The target is lactoylglutathione lyase from Alteromonadales.

Target sequence: MKIDDIRVFVPCKNYQQSCAFYQALGFNVEQASADLSIATSGECSLFLQRYYNQEFAENLMLQVCVLNINEAFDIISKLTNFDIRFEGIKQEPWGKVIYLWGPSGELLHITEFN

Starting minibinder sequence: SNKNMSVADIVFMQIIHIFKNAKDGKLTEAQYNQAVDLTRQLMENASDEEVAEYVGYLEPDDAAIVEDIVRELRQ

In silico complex, binder last:
């Protein structure tokens, strides 16, 4: 079989806050149903779901690949009024990384590859 | 874009993820068991020298835990 796309569901502790957070990161966020939104950036998308399970959210691992880590840092460092934190920029073997904990505890590995 | 990661890089990224989510610098039993399994996988996909280099990327307290796991697995 030839795969055309794969999309991940991100559980949201506070659905409205998560939608605003992903929009602030630069995603276009559009509601698909009462309990689901689609966050899109270029050819990449993910789902924001109203359901929440803490263990699932914290185990979710996303590598968000960016072209310019400094531009990402400027956006992230200016975020206010979200329940988030970040560390970085950190040099790893494969690239520069910002570790960004989203409002539901999802740990995003914001990565500019070498 | 060039998004190349070796198997060892991918395994090490998972090790980082566990430690970054440790509460108050402490692993739960489940997280520790995952760290042991991932460290075994790292050792299967990297030389002893490469494992030491990966461990050098960790924060000191995290590195100490992984070093202890490596020693245990080599017994």
């Amino acid at each position: 079989m030839k795969i055309d796309d794969i999309r991940v569901f991100v559980p949201c502790k506070n659905y409205q806050q998560s939608c605003a957070f992903y929009q602030a990161l630069g995603f276009n966020v559009e509601q698909a149903s009462a309990d689901l939104s689609i966050a899109t950036s270029g050819e990449c998308s993910l789902f924001l779901q109203r359901y929440y399970n803490q263990e699932f959210a914290e185990n979710l691992m996303l590598q968000v690949c960016v072209l310019n880590i400094n531009e990402a840092f400027d956006i992230i460092s200016k975020l206010t009024n979200f329940d988030i934190r970040f560390e970085g920029i950190k040099q790893e073997p494969w690239g520069k990384v910002i570790y960004l904990w989203g409002p539901s505890g999802e740990l995003l590995h914001i990565t500019e590859f070498n | 874009s060039n998004k190349n990661m070796s198997v060892a890089d991918i395994v090490f990224m998972q090790i980082i993820h566990i430690f970054k989510n440790a509460k108050d610098g402490k692993l739960t039993e489940a997280q520790y068991n995952q760290a042991v399994d991932l460290t075994r996988q790292l050792m299967e996909n990297a030389s002893d020298e490469e494992v030491a280099e990966y461990v050098g990327y960790l924060e000191p307290d995290d590195a100490a835990i992984v070093e202890d796991i490596v020693r245990e697995l080599r017994q």

Every structure and binding outcome described here is a computational prediction, not a measurement.

## Step 1: Position 5

The edit p.Met5Phe replaces a binder loop residue that rests against target Trp94 and Phe113. It appears strongly detrimental to predicted binding. No reliable complex emerges, so the new contacts are unknown. A rigid ring may fit poorly where flexible methionine can adapt.

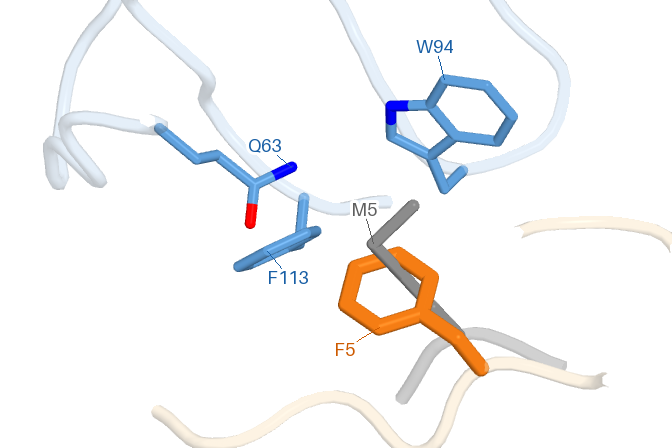
p.Met5Phe near target Gln63, Trp94 and Phe113, with the old side chain gray, the new one orange and target residues blue. Each close-up shows one of several predicted models, with close polar atoms joined by dashes; only those that persist from model to model count as bonds in the text.

## Step 2: Position 13

In helix 1, p.Met13Ala shortens a side chain touching target Met61, Gln63, Trp94 and His109. Applied to the baseline, it is predicted to be binding-neutral and is not kept. Alanine retains only the Trp94 contact, suggesting that the others contribute little.

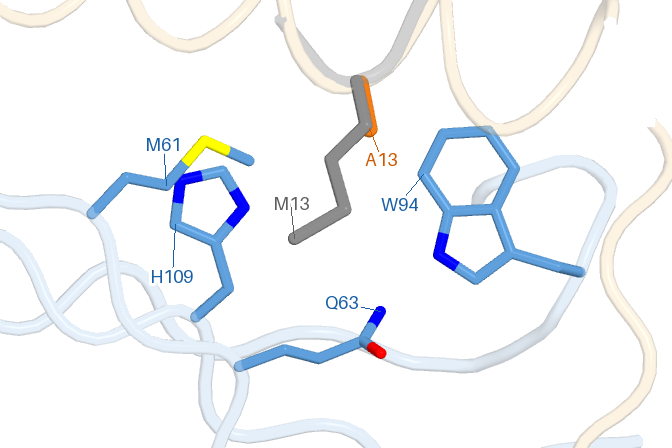
p.Met13Ala near target Met61, Gln63, Trp94 and His109.

## Step 3: Positions 4, 5 and 12

This step combines p.Asn4Arg, p.Met5Val and p.Phe12Asn. In the loop, Asn4 grazes target Phe113 and Met5 meets Trp94 and Phe113, while Phe12 in helix 1 also contacts Trp94. The variant is predicted to be much less able to bind, and cannot be placed reliably. Reduced hydrophobic cover for target Trp94 is a possible cause, though no edit is isolated.

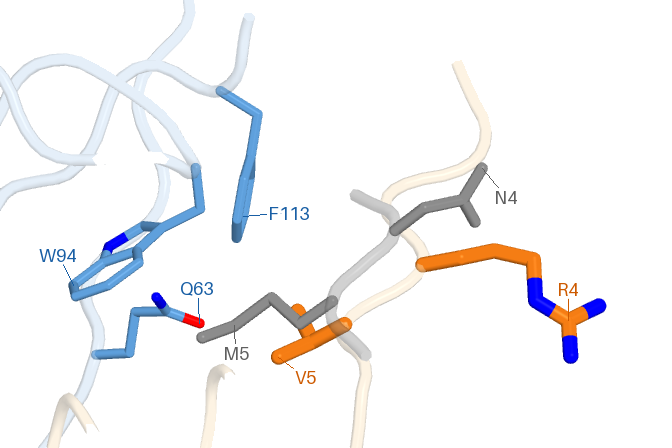
p.Met5Val and p.Asn4Arg near target Gln63, Trp94 and Phe113.

## Step 4: Positions 17, 54 and 57

The edits are p.His17Phe in helix 1 and p.Tyr54Ile and p.Tyr57Lys in helix 3. His17 touches target Met61 and Leu107 and hydrogen-bonds to His109. Both tyrosines contact target Pro93, and Tyr57 also meets Gln91 and Glu92 and forms a backbone hydrogen bond with Lys90. The model indicates a far worse binder, with no dependable binding geometry. Losing histidine's hydrogen bonding, the rings beside proline, or both could be responsible.

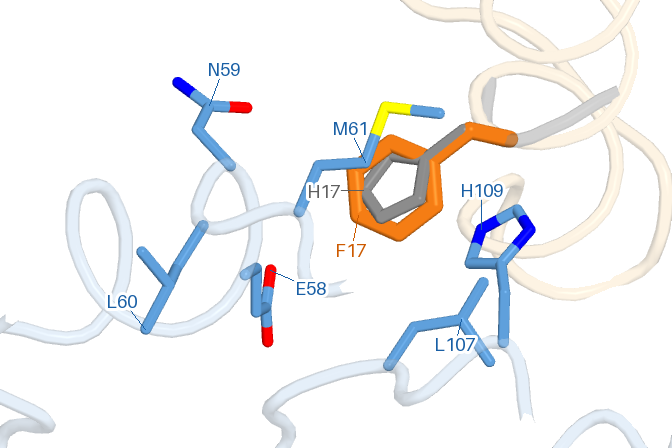
p.His17Phe, overlaid on the earlier design's pose, near target Met61, Leu107 and His109.

## Step 5: Position 14

The edit p.Gln14Lys changes a helix 1 residue lying against target Met61. It appears beneficial to predicted binding and joins the baseline. Lysine touches the same methionine, so the contacts do not explain the gain.

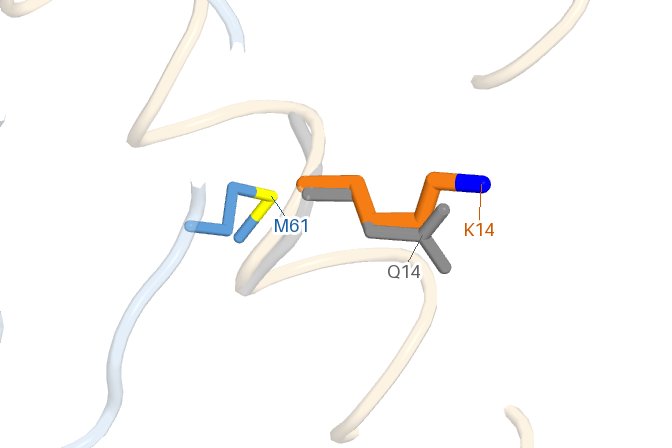
p.Gln14Lys beside target Met61.

## Step 6: Positions 7, 12 and 70

Here p.Val7Ile and p.Phe12Leu in helix 1 accompany p.Val70Ile in helix 4. Phe12 contacts target Trp94, while neither valine consistently reaches the target. Together the edits favor binding in the model, and all are carried forward.

Leu12 meets target Pro93 as well as Trp94, and the isoleucines form no lasting target contact. Binder Glu59 gains a salt bridge to target Lys90, while binder Ile16 leaves Trp94. Leucine may fit this target loop better, but this step cannot apportion the credit.

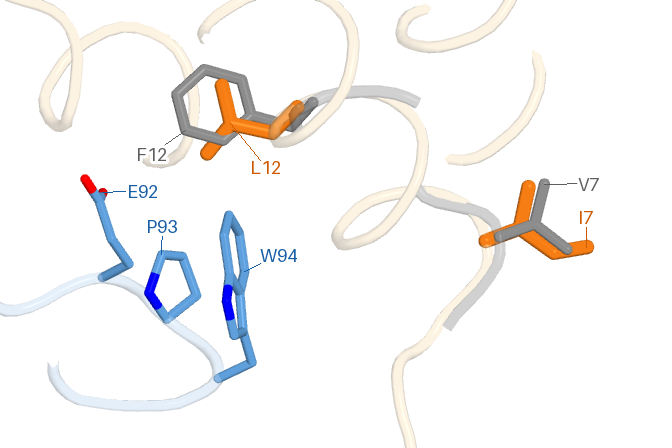
p.Phe12Leu and p.Val7Ile, with target Glu92, Pro93 and Trp94.

## Step 7: Position 23

The edit p.Lys23Pro replaces a loop lysine that forms a salt bridge with target Glu58. The variant is predicted to bind about as well and is not adopted. Proline makes no persistent target contact, so the bridge seems dispensable.

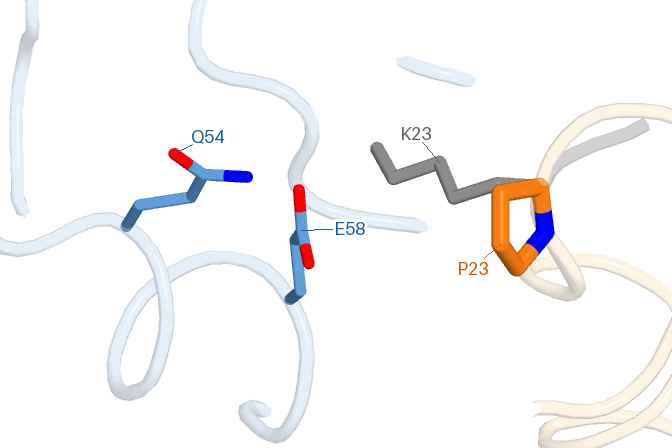
p.Lys23Pro near target Gln54 and Glu58.

## Step 8: Positions 3, 16 and 54

This step applies p.Lys3Glu, p.Ile16Lys and p.Tyr54Lys. Loop residue Lys3 lies against target Cys65 and Phe113, Ile16 against Tyr99, and Tyr54 against Pro93. The prediction is a much worse binder.

Glu3 disengages, although binder Asn4 now settles against target Phe113, and Lys54 only brushes Pro93. Lys16 forms a salt bridge with target Glu92 but approaches the like-charged Lys90. Lost packing and repulsion may together outweigh the new bridge.

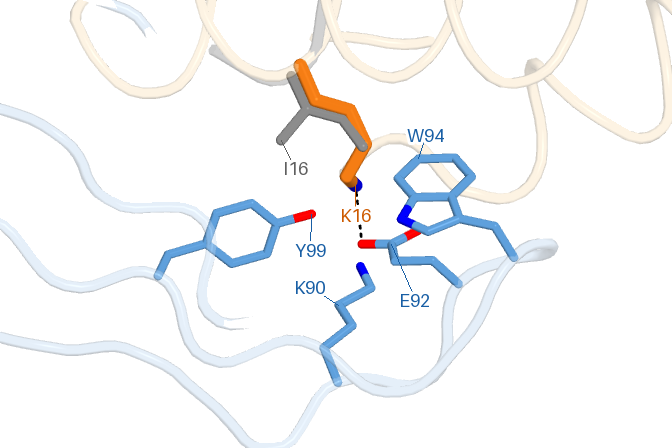
p.Ile16Lys near target Lys90, Glu92, Trp94 and Tyr99.

## Step 9: Positions 9, 16 and 20

Helix 1 receives p.Asp9Trp, p.Ile16Leu and p.Lys20Val. Asp9 touches target Trp94 and Ile16 touches Tyr99, while Lys20 pairs with Glu87 and lies along Tyr99, Trp101 and Leu107. The set appears highly detrimental to predicted binding, leaving the complex unresolved. Tryptophan may crowd the interface, or valine may be too short for the target's aromatic rings, but these possibilities are not separated.

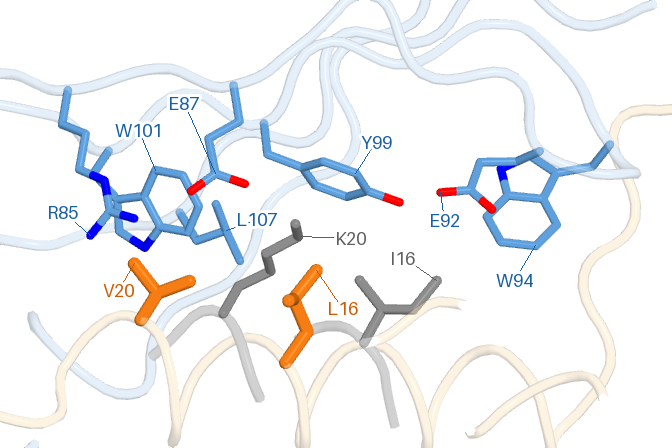
p.Lys20Val and p.Ile16Leu near target Glu87, Tyr99, Trp101 and Leu107.

## Step 10: Position 20

The edit p.Lys20Gln removes the charge that pairs with target Glu87, on a side chain also touching Tyr99, Trp101 and Leu107. It is computed to favor binding and enters the baseline.

Gln20 keeps only the Tyr99 and Trp101 contacts. Elsewhere, binder Tyr57 regains target Gln91, binder Met13 and Lys14 leave Met61, and binder Ile16 loosens from Tyr99. The contacts offer no clear explanation, although a neutral amide may cost less to bury than a charge.

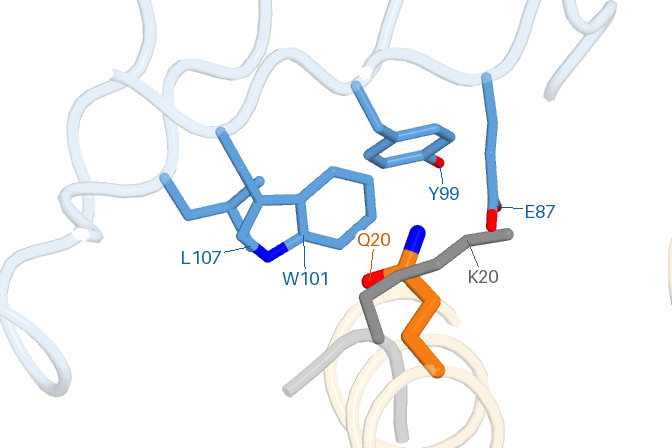
p.Lys20Gln near target Glu87, Tyr99, Trp101 and Leu107.

## Step 11: Position 54

In helix 3, p.Tyr54Arg replaces a ring resting on target Pro93. The variant is expected to be less able to bind and is dropped. Arginine, like lysine in step 8, makes only glancing contact with the proline, which probably pairs better with an aromatic face.

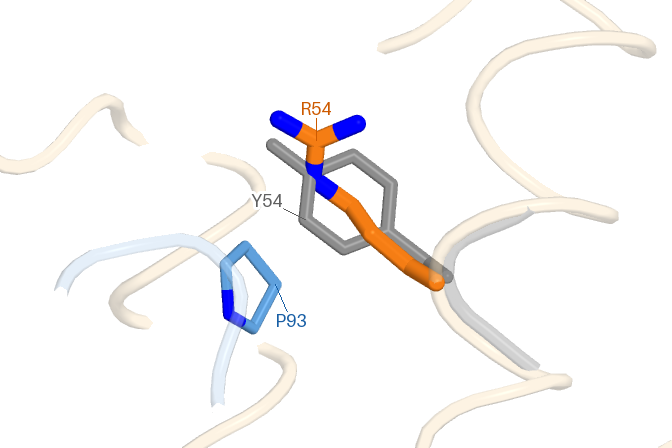
p.Tyr54Arg beside target Pro93.

## Step 12: Positions 2, 16 and 59

The edits are p.Asn2Gln, p.Ile16Val and p.Glu59Ile. Loop residue Asn2 skims target Phe113 and Asn114, Ile16 skims Glu92, Trp94 and Tyr99, and Glu59, in another loop, bridges to Lys90. The result is probably a worse binder, according to the model.

Gln2 keeps the same faint contacts, Val16 loses Trp94, and Ile59 only grazes Lys90. The step does not show which change matters.

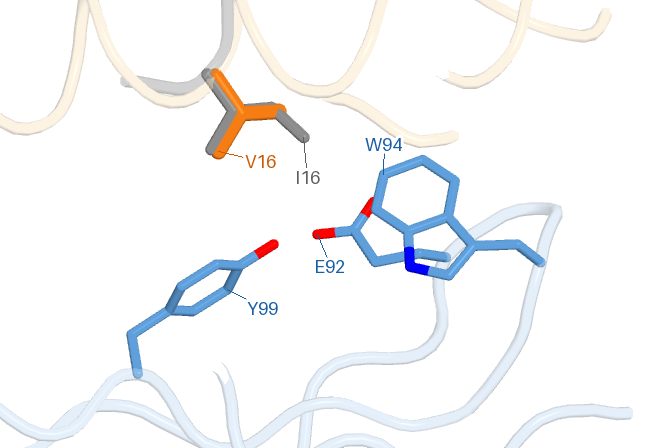
p.Ile16Val near target Glu92, Trp94 and Tyr99.

## Step 13: Position 59

The edit p.Glu59Asn neutralizes the binder's salt-bridge partner for target Lys90. It appears inconsequential for predicted binding, and the baseline stands. Asparagine hydrogen-bonds to the lysine instead, suggesting that the charge is unnecessary.

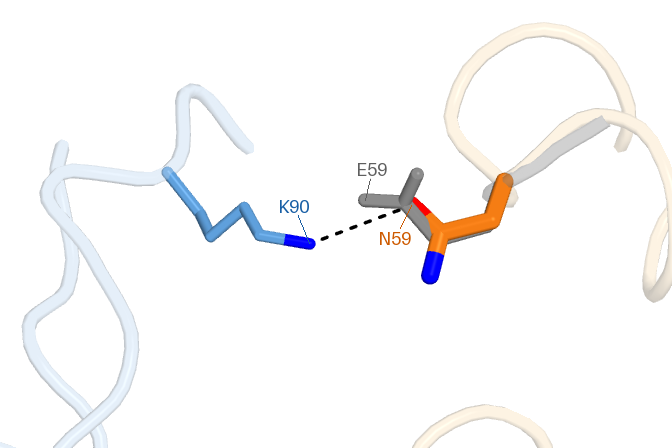
p.Glu59Asn beside target Lys90.

## Step 14: Position 59

With p.Glu59Asp, the acid paired with target Lys90 is shortened. The edit is binding-neutral in the model and is not retained. Aspartate preserves the salt bridge, so side-chain length seems to matter little here.

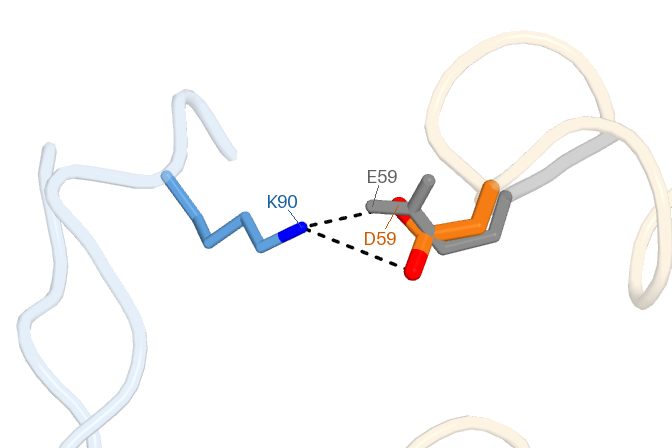
p.Glu59Asp beside target Lys90.

## Step 15: Position 12

The edit p.Leu12Phe restores the starting residue in place of Leu12, which in this baseline contacts only target Pro93. The variant is predicted to be less able to bind, and leucine stays. Phenylalanine reaches both Pro93 and Trp94, but the ring presumably fits less comfortably. This supports a role for leucine in the step 6 gain.

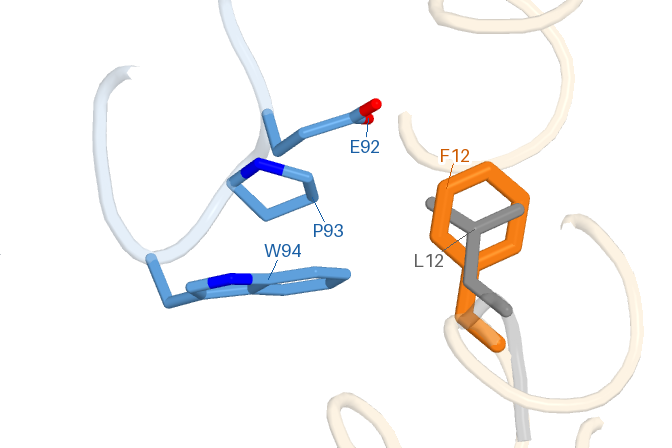
p.Leu12Phe near target Glu92, Pro93 and Trp94.

## Step 16: Position 12

With p.Leu12Trp, a larger ring replaces the leucine beside target Pro93. The prediction is a far worse binder. Tryptophan touches Pro93 and Trp94, while binder Glu59 loses its bridge to Lys90. The decline from leucine to phenylalanine to tryptophan suggests limited room at this site.

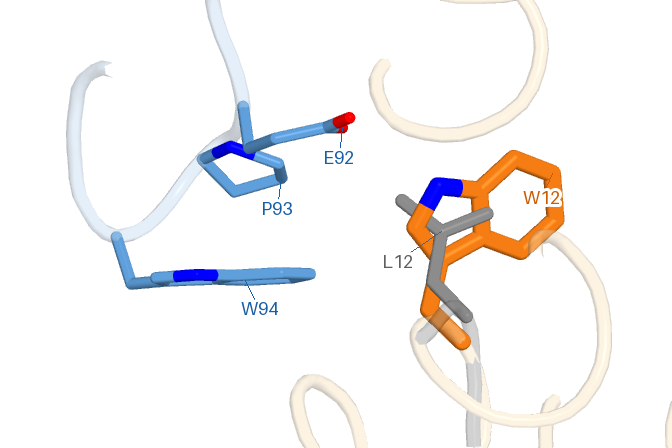
p.Leu12Trp near target Glu92, Pro93 and Trp94.

## Step 17: Position 59

The edit p.Glu59Phe exchanges the acid bridging to target Lys90 for a nonpolar ring. It appears inconsequential for predicted binding and is not kept. Phenylalanine lies against the lysine, and binder Tyr57 recovers its backbone hydrogen bond with it. Such tolerance makes p.Glu59Ile a less likely cause of the step 12 loss.

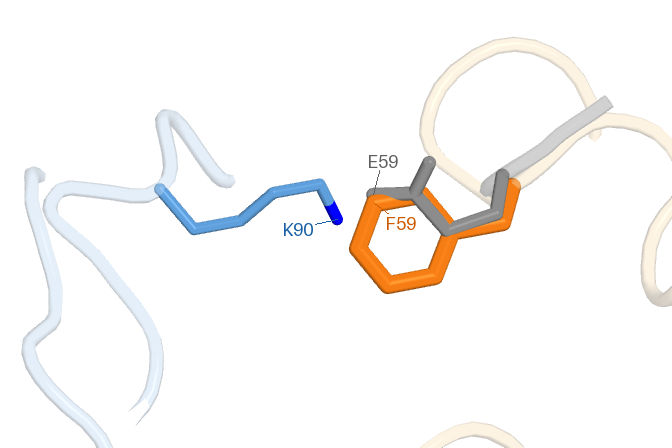
p.Glu59Phe beside target Lys90.

## Final design and target preferences

The best design is the step 10 baseline, carrying p.Val7Ile, p.Phe12Leu, p.Gln14Lys, p.Lys20Gln and p.Val70Ile. It has a confidently modelled interface and is predicted to bind far better than the starting design.

Final sequence: SNKNMSIADIVLMKIIHIFQNAKDGKLTEAQYNQAVDLTRQLMENASDEEVAEYVGYLEPDDAAIVEDIIRELRQ

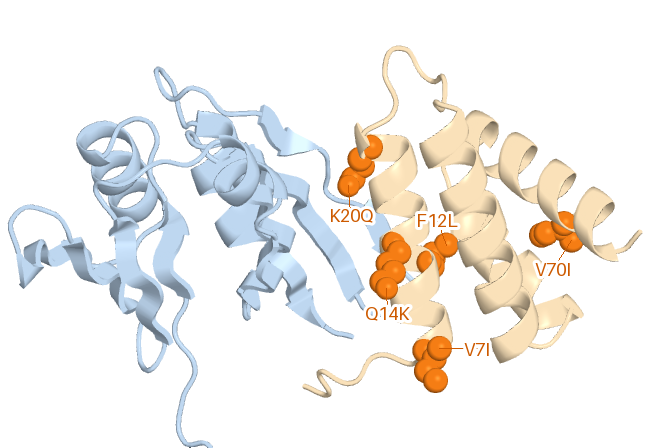
The final complex, with the target pale blue, the binder pale orange and side chains that differ from the start as orange spheres.

The predictions favor close-fitting cover for the target's Pro93–Trp94 loop. Binder position 5 does better with methionine than phenylalanine against Trp94 and Phe113, position 12 prefers leucine to aromatic rings, and position 54 prefers tyrosine to arginine against Pro93. Binder position 20 favors neutral glutamine over lysine beside target Tyr99 and Trp101. Lysine is preferred to glutamine at position 14, for unclear reasons.

Binder Lys3, Asp9, His17 and Tyr57 also line the interface, and Ile16 borders it. They are prudent to retain, although they are changed only in combined edits. Binder position 13 tolerates alanine, position 23 proline, and position 59 acidic, amide or aromatic side chains.

The predictions argue against added bulk at positions 5 and 12 and a long positive side chain at position 54. They give little reason to pursue salt bridges for their own sake, since those to target Glu58, Glu87 and Lys90 can each be given up without a predicted penalty.